Lecture notes: a nanobody on the helical face of a winged helix-turn-helix protein

How does a binder cover a surface that is greasy and positively charged at once? The target is an ArnR1-like winged helix-turn-helix domain-containing protein from Methanomicrobia, and the binder is a nanobody of 117 residues. The structures are computed models, and each effect on binding comes from a computational interface score, not an experiment.

Target sequence: MAAKNERKLEVLKFVDQEGEVTSDQLVDTFGMEVHNARMQLQRYWQAGLLYRRMINRKMKQRAYKISEKGLDRISWLEENNQTFSARMRRIVKRMGKRMIT

Starting binder sequence: EVQLVESGGGLVQPGGSLRLSCAASGGISSSDVTGWFRQAPGKEREFVAAIKWGSGSTAYADSVKGRFTISADNSKNTAYLQMNSLKPEDTAVYYCAKIYSASRVDWGQGTLVTVSS

The predicted pose of the binder on its target:
Amino acid sequence: MAAKNERKLEVLKFVDQEGEVTSDQLVDTFGMEVHNARMQLQRYWQAGLLYRRMINRKMKQRAYKISEKGLDRISWLEENNQTFSARMRRIVKRMGKRMIT
Amino acid sequence: EVQLVESGGGLVQPGGSLRLSCAASGGISSSDVTGWFRQAPGKEREFVAAIKWGSGSTAYADSVKGRFTISADNSKNTAYLQMNSLKPEDTAVYYCAKIYSASRVDWGQGTLVTVSS
Repeated sequence: MAAKNERKLEVLKFVDQEGEVTSDQLVDTFGMEVHNARMQLQRYWQAGLLYRRMINRKMKQRAYKISEKGLDRISWLEENNQTFSARMRRIVKRMGKRMIT
Repeated sequence: EVQLVESGGGLVQPGGSLRLSCAASGGISSSDVTGWFRQAPGKEREFVAAIKWGSGSTAYADSVKGRFTISADNSKNTAYLQMNSLKPEDTAVYYCAKIYSASRVDWGQGTLVTVSS
């Protein structure tokens, strides 16, 4: 069974790549629980990162697409990952010097 | 002080998958960093992956990029390492770690992963 993990950057990039997605596509792609997938998309929409529209009124099924604010957030998250990676490389290098005696 | 409990290690064939878990006791703050290291027999302990809890920022060793994914579940205070496309070279004891600095790391007890036909 797939891990129950939230991946904001990966999810936002997936929505951008697909153009428009449903919560079921998150379940299938990332192995998320249905409730978790729905909540993630709802939170991103509430934050202005996604637009949404109703595609099935009986099932209350919505489709989501990336907003301009969402594209900006992707760029910001990618920069933060690069910065964190650089910091971790420095920490690990220093740890290695301490671990070699 | 944080207690770290790893689980999920075992024996798997090359090309297979495993998921490791690291449950943390005590409080987790947004600035906390959890990572995974591994140590094969006769080799130095090496960095595998890390995640910053607040932002979800991740870092990976080059040898595992594209195959391993670190993630965190804030509701369970648990970090995960999803290991796909496993190779015999991935055989090691895997340690969960809370990383404060290069000189201050809290280590778990380790969980053995063996990748062998």

Residues are numbered sequentially along each chain shown, not by an antibody scheme. On the target, Phe84, Met88, Ile91, Val92 and Met95 offer greasy surface on helices, while Arg87, Arg94 and Arg98 place positive charge among them. Nonpolar side chains suit the first group; polar or negative ones should suit the second.

In the starting model, the binder's CDR2 lies over target Phe84, Ser85 and Met88, and its CDR3 reaches Ile91, Arg94, Met95 and Arg98. Framework residues Phe37, Phe47 and Trp107 add contacts with Val92 and Met95. Each variant below is compared with the working design, the best found so far.

1. The first variant carries the mutation lysine 52 to serine, in CDR2. The lysine packs against target Phe84 but sits near Arg87, which has the same charge. Predicted binding is essentially unchanged, and the working design keeps its lysine. Serine still touches Phe84. Perhaps losing the longer side chain offsets the relief of charge repulsion.

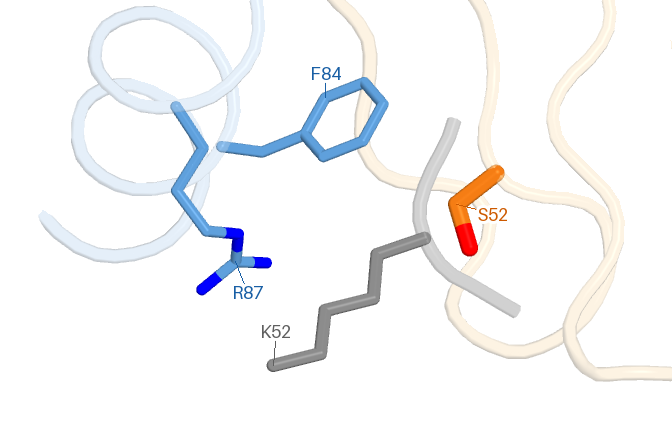
Lysine 52 to serine, with the old side chain in gray, the new one in orange and target residues Phe84 and Arg87 in blue. Throughout, dashed lines are the polar contacts of just the one model drawn; the discussion ignores those that don't recur across predictions.

2. Two CDR3 mutations come together: serine 101 to valine and serine 103 to glycine. Serine 101 only grazes target Ile91, while serine 103 packs against Arg98. The pair is predicted to destabilize the complex, so neither mutation is kept. The model gives no reliable new contacts. Glycine has no side chain to offer Arg98, which may contribute, but the two effects are not separated.

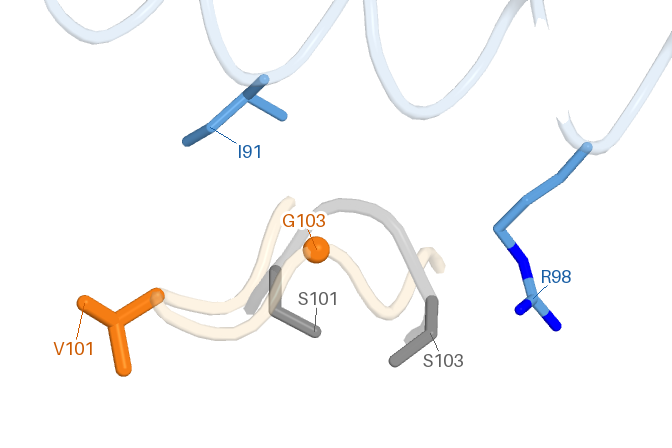
Serine 101 to valine and serine 103 to glycine, laid onto the earlier design's pose, with target residues Ile91 and Arg98.

3. This variant combines isoleucine 99 to methionine with alanine 102 to tryptophan, both in CDR3. Isoleucine 99 lies at the edge of contact with target Met88 and Ile91; alanine 102 packs on Ile91 and Arg94. There is a predicted loss of binding, and the working design stands. The new side chains cannot be placed with confidence. Tryptophan is far larger than alanine, so crowding is a plausible cause, though the methionine may also matter.

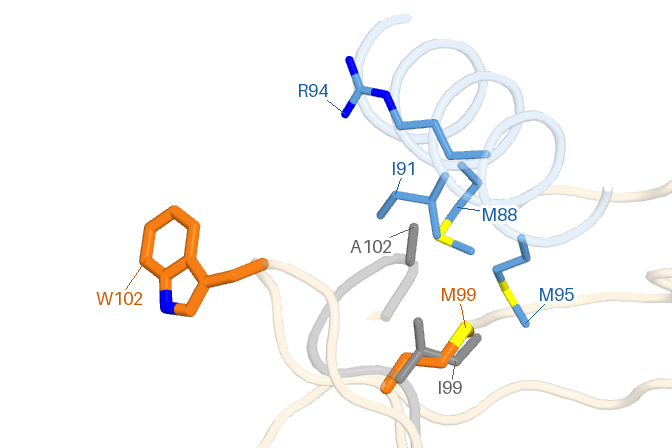
Isoleucine 99 to methionine and alanine 102 to tryptophan, laid onto the earlier design's pose, with target residues Met88, Ile91, Arg94 and Met95.

4. In CDR2, the mutation is serine 57 to glutamine. The serine packs against target Phe84. The predicted effect is neutral, and serine stays. Glutamine keeps the Phe84 contact and its side chain hydrogen-bonds to the backbone of Asn80; elsewhere, binder Phe37 gains contact with Val92. One inference is that the cost of burying a polar side chain cancels the new bond.

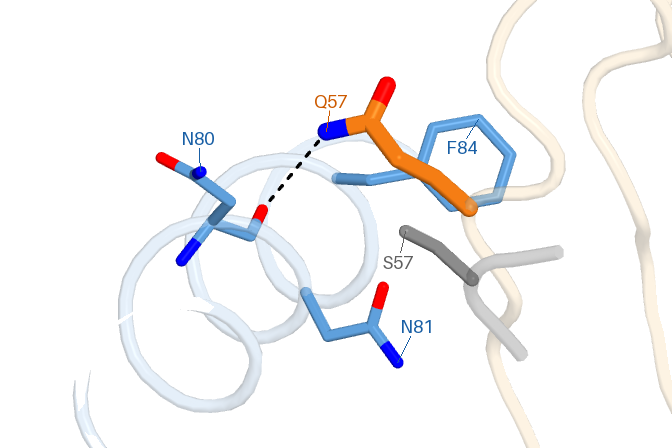
Serine 57 to glutamine, with target residues Asn80, Asn81 and Phe84.

5. Two CDR2 mutations are paired: isoleucine 51 to serine and threonine 58 to lysine. Isoleucine 51 has only marginal contact with target Phe84, while threonine 58 hydrogen-bonds through its backbone to Asn81 and Ser85. Predicted binding does not change appreciably, and the pair is not carried forward. No dependable contacts are seen for either new residue, so the model does not explain the result.

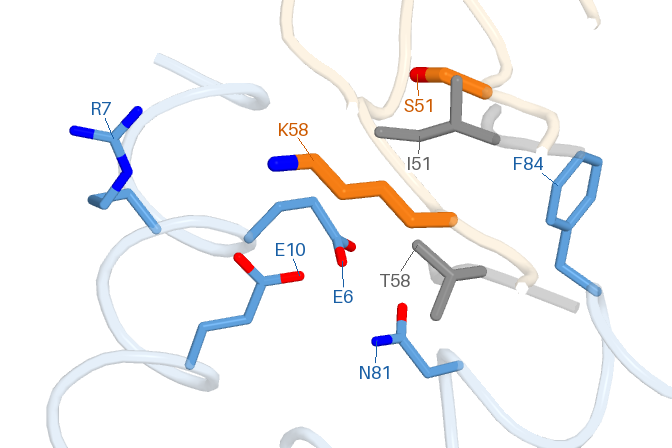
Isoleucine 51 to serine and threonine 58 to lysine, with target residues Glu6, Arg7, Glu10, Asn81 and Phe84.

6. In CDR3, isoleucine 99 becomes phenylalanine and serine 103 becomes aspartate. The isoleucine lies at the margin of target Met88 and Ile91, and the serine packs on Arg98. Together they are expected to hurt binding, and the working design is retained. The modelled contacts are too uncertain to interpret. Opposite charge should favor aspartate near Arg98, so charge alone does not account for the loss.

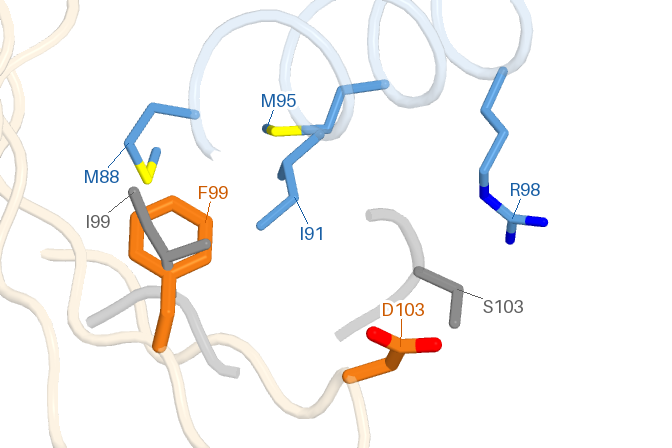
Isoleucine 99 to phenylalanine and serine 103 to aspartate, laid onto the earlier design's pose, with target residues Met88, Ile91, Met95 and Arg98.

7. Isoleucine 51 to threonine, in CDR2, is joined by serine 101 to glycine, in CDR3. Both old residues are peripheral, the first near target Phe84 and the second near Ile91. Predicted binding is reduced, and neither mutation is adopted. The model offers no trustworthy contacts to explain this. Glycine's added backbone flexibility might loosen CDR3, but the pair does not show which mutation is responsible.

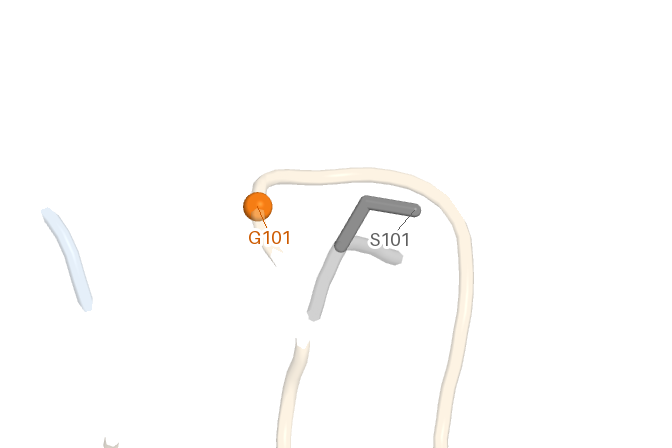
Serine 101 to glycine, laid onto the earlier design's pose; no target residue is close enough to be drawn.

8. Two neighbors in CDR2 change: threonine 58 to tryptophan and alanine 59 to tyrosine. Threonine 58 contributes backbone hydrogen bonds to target Asn81 and Ser85, and alanine 59 packs on Phe84, Ser85 and Met88. The pair is predicted to stabilize the complex and becomes the working design. Tryptophan keeps the backbone bonds and packs on Asn5, Glu6, Leu9 and Asn81, while tyrosine extends its contacts to Arg89. Elsewhere, valine 33 reaches Met88, the backbone of serine 55 bonds to Asn5, and serine 57 bonds to Asn80. The larger aromatic surfaces probably help, although their shares are unknown.

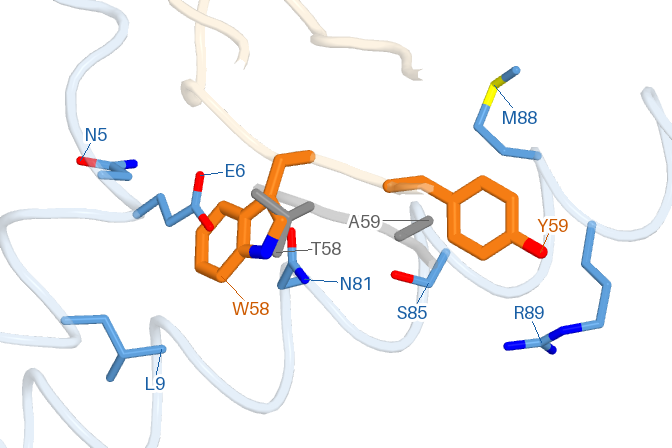
Threonine 58 to tryptophan and alanine 59 to tyrosine, with target residues Asn5, Glu6, Leu9, Asn81, Ser85, Met88 and Arg89.

9. The mutation is lysine 52 to valine. The lysine still packs on target Phe84 with Arg87 close by. The predicted effect is negative, and lysine remains. Valine's contacts are not confidently modelled. It removes the like charge and is itself greasy, so neither property is enough to secure a gain here; the cause stays open.

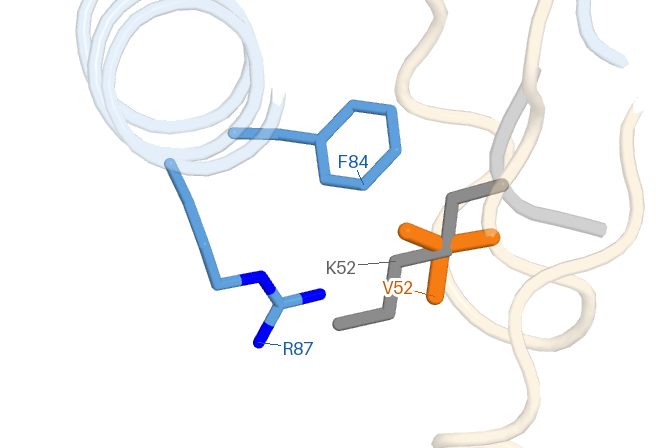
Lysine 52 to valine, with target residues Phe84 and Arg87.

10. Isoleucine 51 to threonine is combined with lysine 52 to serine. Isoleucine 51 lies at the fringe of target Ala3 and Phe84; lysine 52 packs on Phe84 near Arg87. Predicted binding is improved, and both mutations enter the working design. Threonine remains marginal to Phe84, and serine packs on it. Removing the like charge may contribute, but it cannot be the full explanation, since valine 52 removes it too. The gain belongs to the pair.

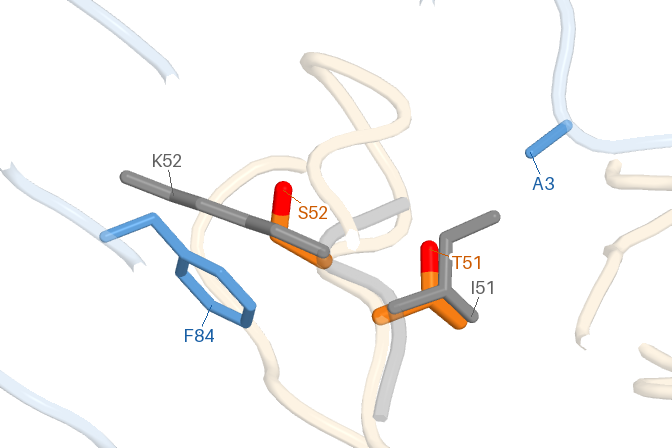
Isoleucine 51 to threonine and lysine 52 to serine, with target residues Ala3 and Phe84.

11. Alanine 50 to phenylalanine, in CDR2, is paired with alanine 102 to tryptophan, in CDR3. The first alanine packs on target Phe84 and Met88, the second on Ile91 and Arg94. The result is a large predicted loss, and both alanines stay. No new contacts can be assigned reliably. Two small residues become bulky aromatics, so overcrowding is the likely inference, at one site or both.

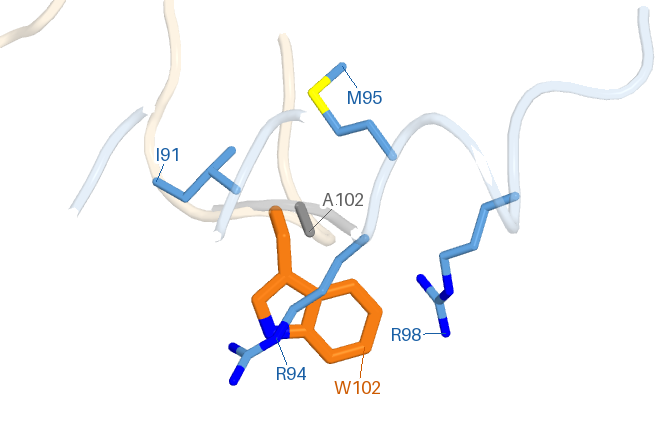
Alanine 102 to tryptophan, laid onto the earlier design's pose, with target residues Ile91, Arg94, Met95 and Arg98.

12. Valine 33 to aspartate, in CDR1, comes with serine 52 to asparagine, in CDR2. Valine packs on target Phe84 and Met88, and serine on Phe84. The pair is predicted to destabilize the complex strongly, leaving the working design as it was. The new contacts are unresolved. A charged aspartate is a poor match for greasy Phe84 and Met88, a likely factor, though asparagine's part is not isolated.

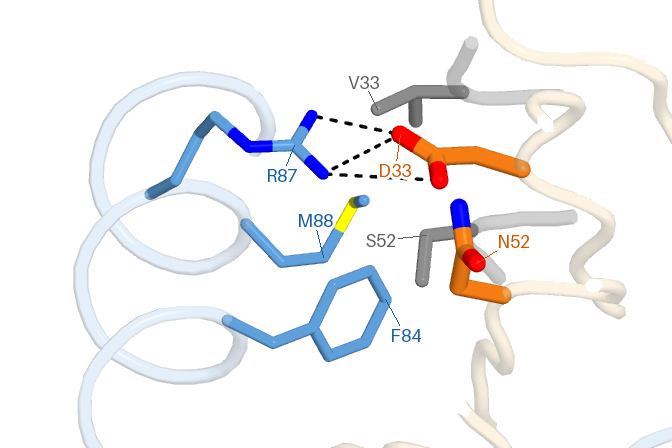
Valine 33 to aspartate and serine 52 to asparagine, with target residues Phe84, Arg87 and Met88.

13. Two lysines enter CDR2, replacing glycine 56 and tyrosine 59. The glycine lies just within reach of target Ala3, Asn5 and Glu6; the tyrosine packs on Phe84, Ser85, Met88 and Arg89. Predicted binding is greatly reduced, and neither lysine is retained. Their contacts cannot be read with confidence. Lysine 59 would swap an aromatic ring for positive charge near Arg89, a probable drawback, but glycine 56 changes at the same time.

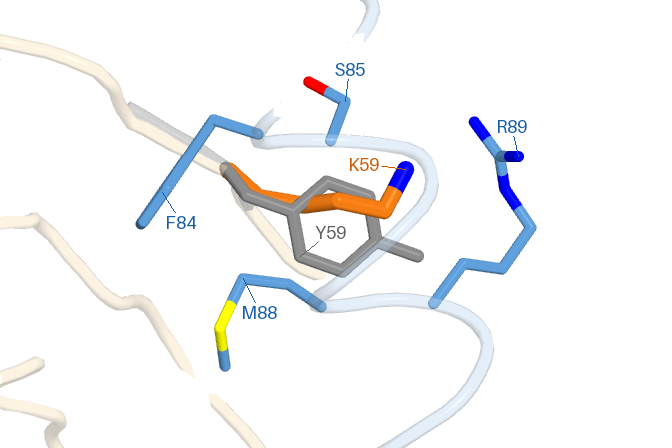
Tyrosine 59 to lysine, laid onto the earlier design's pose, with target residues Phe84, Ser85, Met88 and Arg89.

14. Serine 57 to asparagine is combined with tryptophan 58 to threonine. The serine hydrogen-bonds to target Asn80 and packs on Phe84. The tryptophan packs on Asn5, Glu6, Leu9 and Asn81, with a backbone bond to Asn81. A severe predicted loss follows, and the working design is unchanged. Neither replacement has a well-defined set of contacts. Losing tryptophan's broad aromatic surface may be important, but this pair cannot prove it.

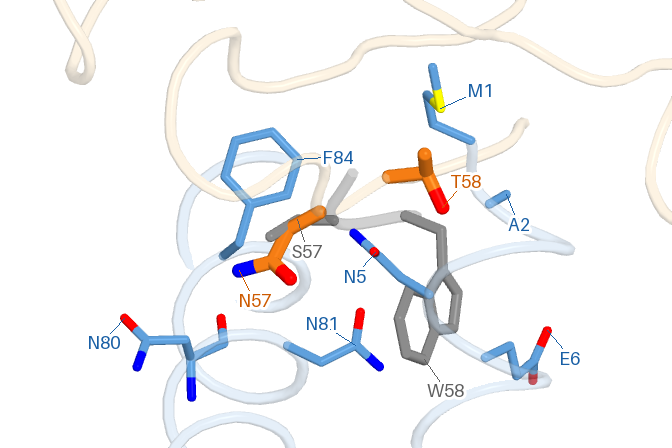
Serine 57 to asparagine and tryptophan 58 to threonine, with target residues Met1, Ala2, Asn5, Glu6, Asn80, Asn81 and Phe84.

15. Serine 52 to glycine accompanies serine 103 to tyrosine. Serine 52 packs on target Phe84, while serine 103 now lies at the edge of Arg98. Predicted binding holds level, and both serines remain. Glycine leaves only a slight contact with Phe84, whereas tyrosine packs on Arg98. The lost and gained contacts may offset one another.

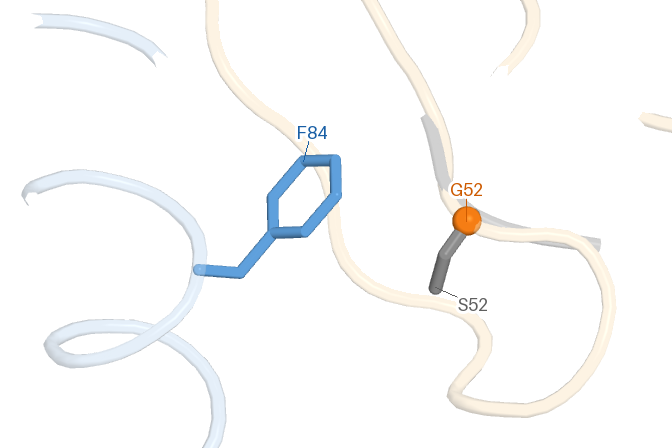
Serine 52 to glycine, with target residue Phe84.

16. Here serine 52 becomes asparagine and tryptophan 58 becomes threonine. The serine packs on target Phe84; the tryptophan covers Asn5, Glu6, Leu9 and Asn81 and bonds to Asn81 through its backbone. The pair is expected to hurt binding badly and is not carried forward. Again the new contacts are indeterminate. The smaller threonine would give up aromatic surface, a reasonable partial explanation, with asparagine's contribution unresolved.

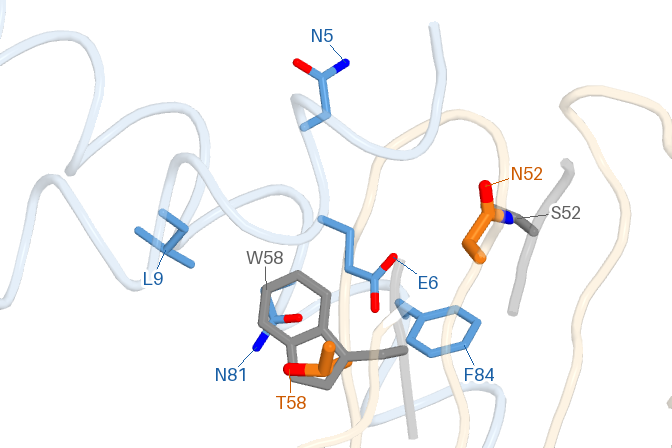
Serine 52 to asparagine and tryptophan 58 to threonine, with target residues Asn5, Glu6, Leu9, Asn81 and Phe84.

17. The single mutation is serine 57 to methionine. The serine hydrogen-bonds to target Asn80 and packs on Phe84. There is a large predicted gain, and methionine joins the working design. It packs on Trp76, Asn80, Asn81 and Phe84. Elsewhere, the backbone of glycine 56 bonds to Asn5, and alanine 72 forms a backbone-to-backbone hydrogen bond with Met1. Methionine's longer, nonpolar side chain probably suits Trp76 and Phe84 well enough to outweigh the lost serine bond.

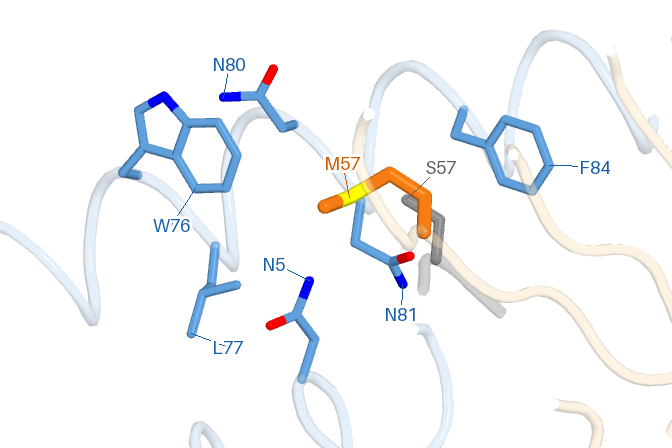
Serine 57 to methionine, with target residues Asn5, Trp76, Leu77, Asn80, Asn81 and Phe84.

18. In CDR3, the mutation is alanine 102 to glycine. The alanine packs on target Ile91 and Arg94. Predicted binding is about the same, so alanine is kept. Glycine has only a faint contact with Arg98, while binder Arg45 gains packing on Met99. That new contact may compensate for the lost ones.

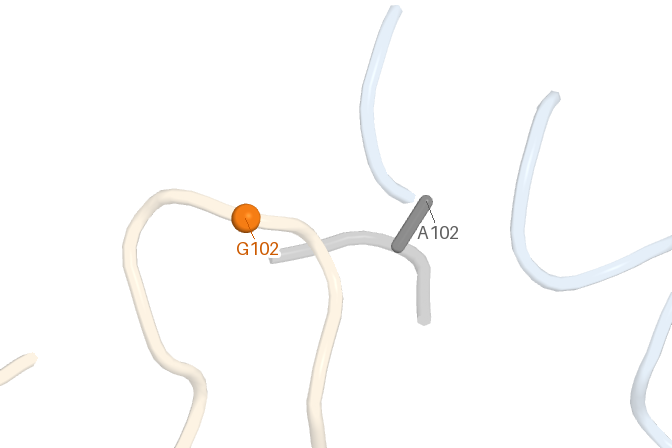
Alanine 102 to glycine, with the old binder laid onto the new pose; no target residue is close enough to be drawn.

19. Two prolines are introduced, at alanine 50 in CDR2 and serine 101 in CDR3. Alanine 50 packs on target Phe84 and Met88; serine 101 sits at the margin of Ile91. Predicted binding falls sharply, and the working design stays in place. No reliable contacts emerge for the prolines. Proline restricts the backbone, so altered loop shape is a plausible cause, but either position could be responsible.

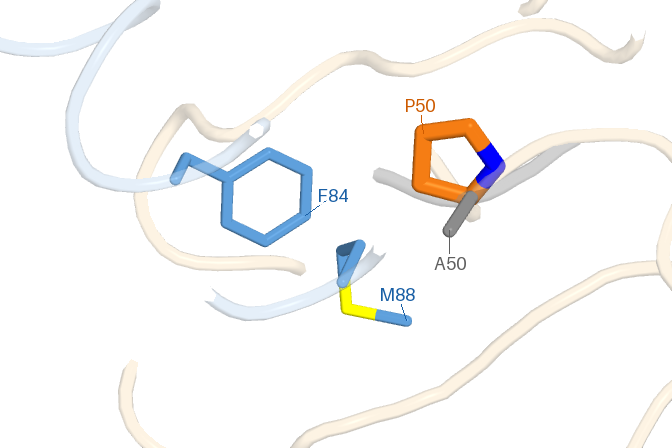
Alanine 50 to proline, laid onto the earlier design's pose, with target residues Phe84 and Met88.

The best design overall is therefore the one reached with methionine 57. It differs from the start by threonine 51, serine 52, methionine 57, tryptophan 58 and tyrosine 59, and its predicted binding is far better than the starting design's.

Final binder sequence: EVQLVESGGGLVQPGGSLRLSCAASGGISSSDVTGWFRQAPGKEREFVAATSWGSGMWYYADSVKGRFTISADNSKNTAYLQMNSLKPEDTAVYYCAKIYSASRVDWGQGTLVTVSS

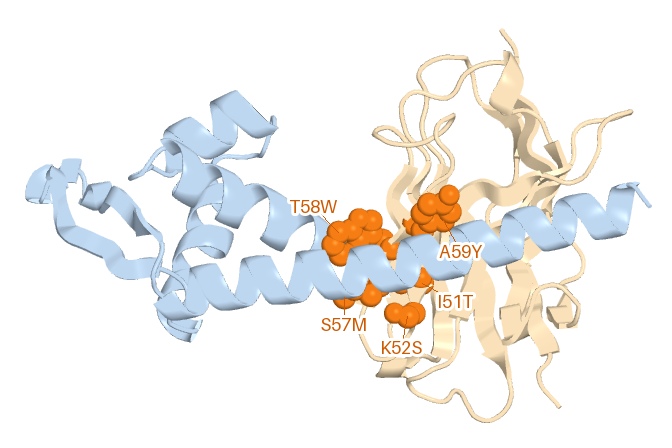
The whole final complex, with the target in pale blue, the binder in pale orange and the side chains that differ from the start as orange spheres.

What does this target want from a binder? The predictions favor a CDR2 that lays broad, mostly nonpolar surface along the target's helices. Position 57 has the clearest evidence: methionine, changed alone, brings a large predicted gain beside Trp76 and Phe84, while glutamine made no difference in the earlier design. At 58 and 59, large aromatic residues are favored as a pair, tryptophan toward Asn5, Glu6 and Leu9, and tyrosine toward Phe84 and Met88. Both pairs that return 58 to threonine lose heavily, though each carries a second mutation.

Position 52 favors a small polar serine. Valine is unfavorable, and asparagine appears only in pairs that fare badly. Serine's gain came alongside threonine 51, so it is not serine's alone. Around Phe84 and Met88, the predictions favor keeping valine at 33 and alanine at 50; aspartate at the first, and phenylalanine or proline at the second, occur only in strongly unfavorable pairs.

In CDR3, the predictions favor restraint. Alanine 102 tolerates glycine, but tryptophan there appears in two losing pairs. Most other CDR3 changes also accompany losses, although tyrosine 103 is tolerated alongside glycine 52. The things to avoid are bulk where the fit is already close, charge against the greasy patch, and added positive charge near the arginines. The paired variants support these as cautions, not as separate proofs.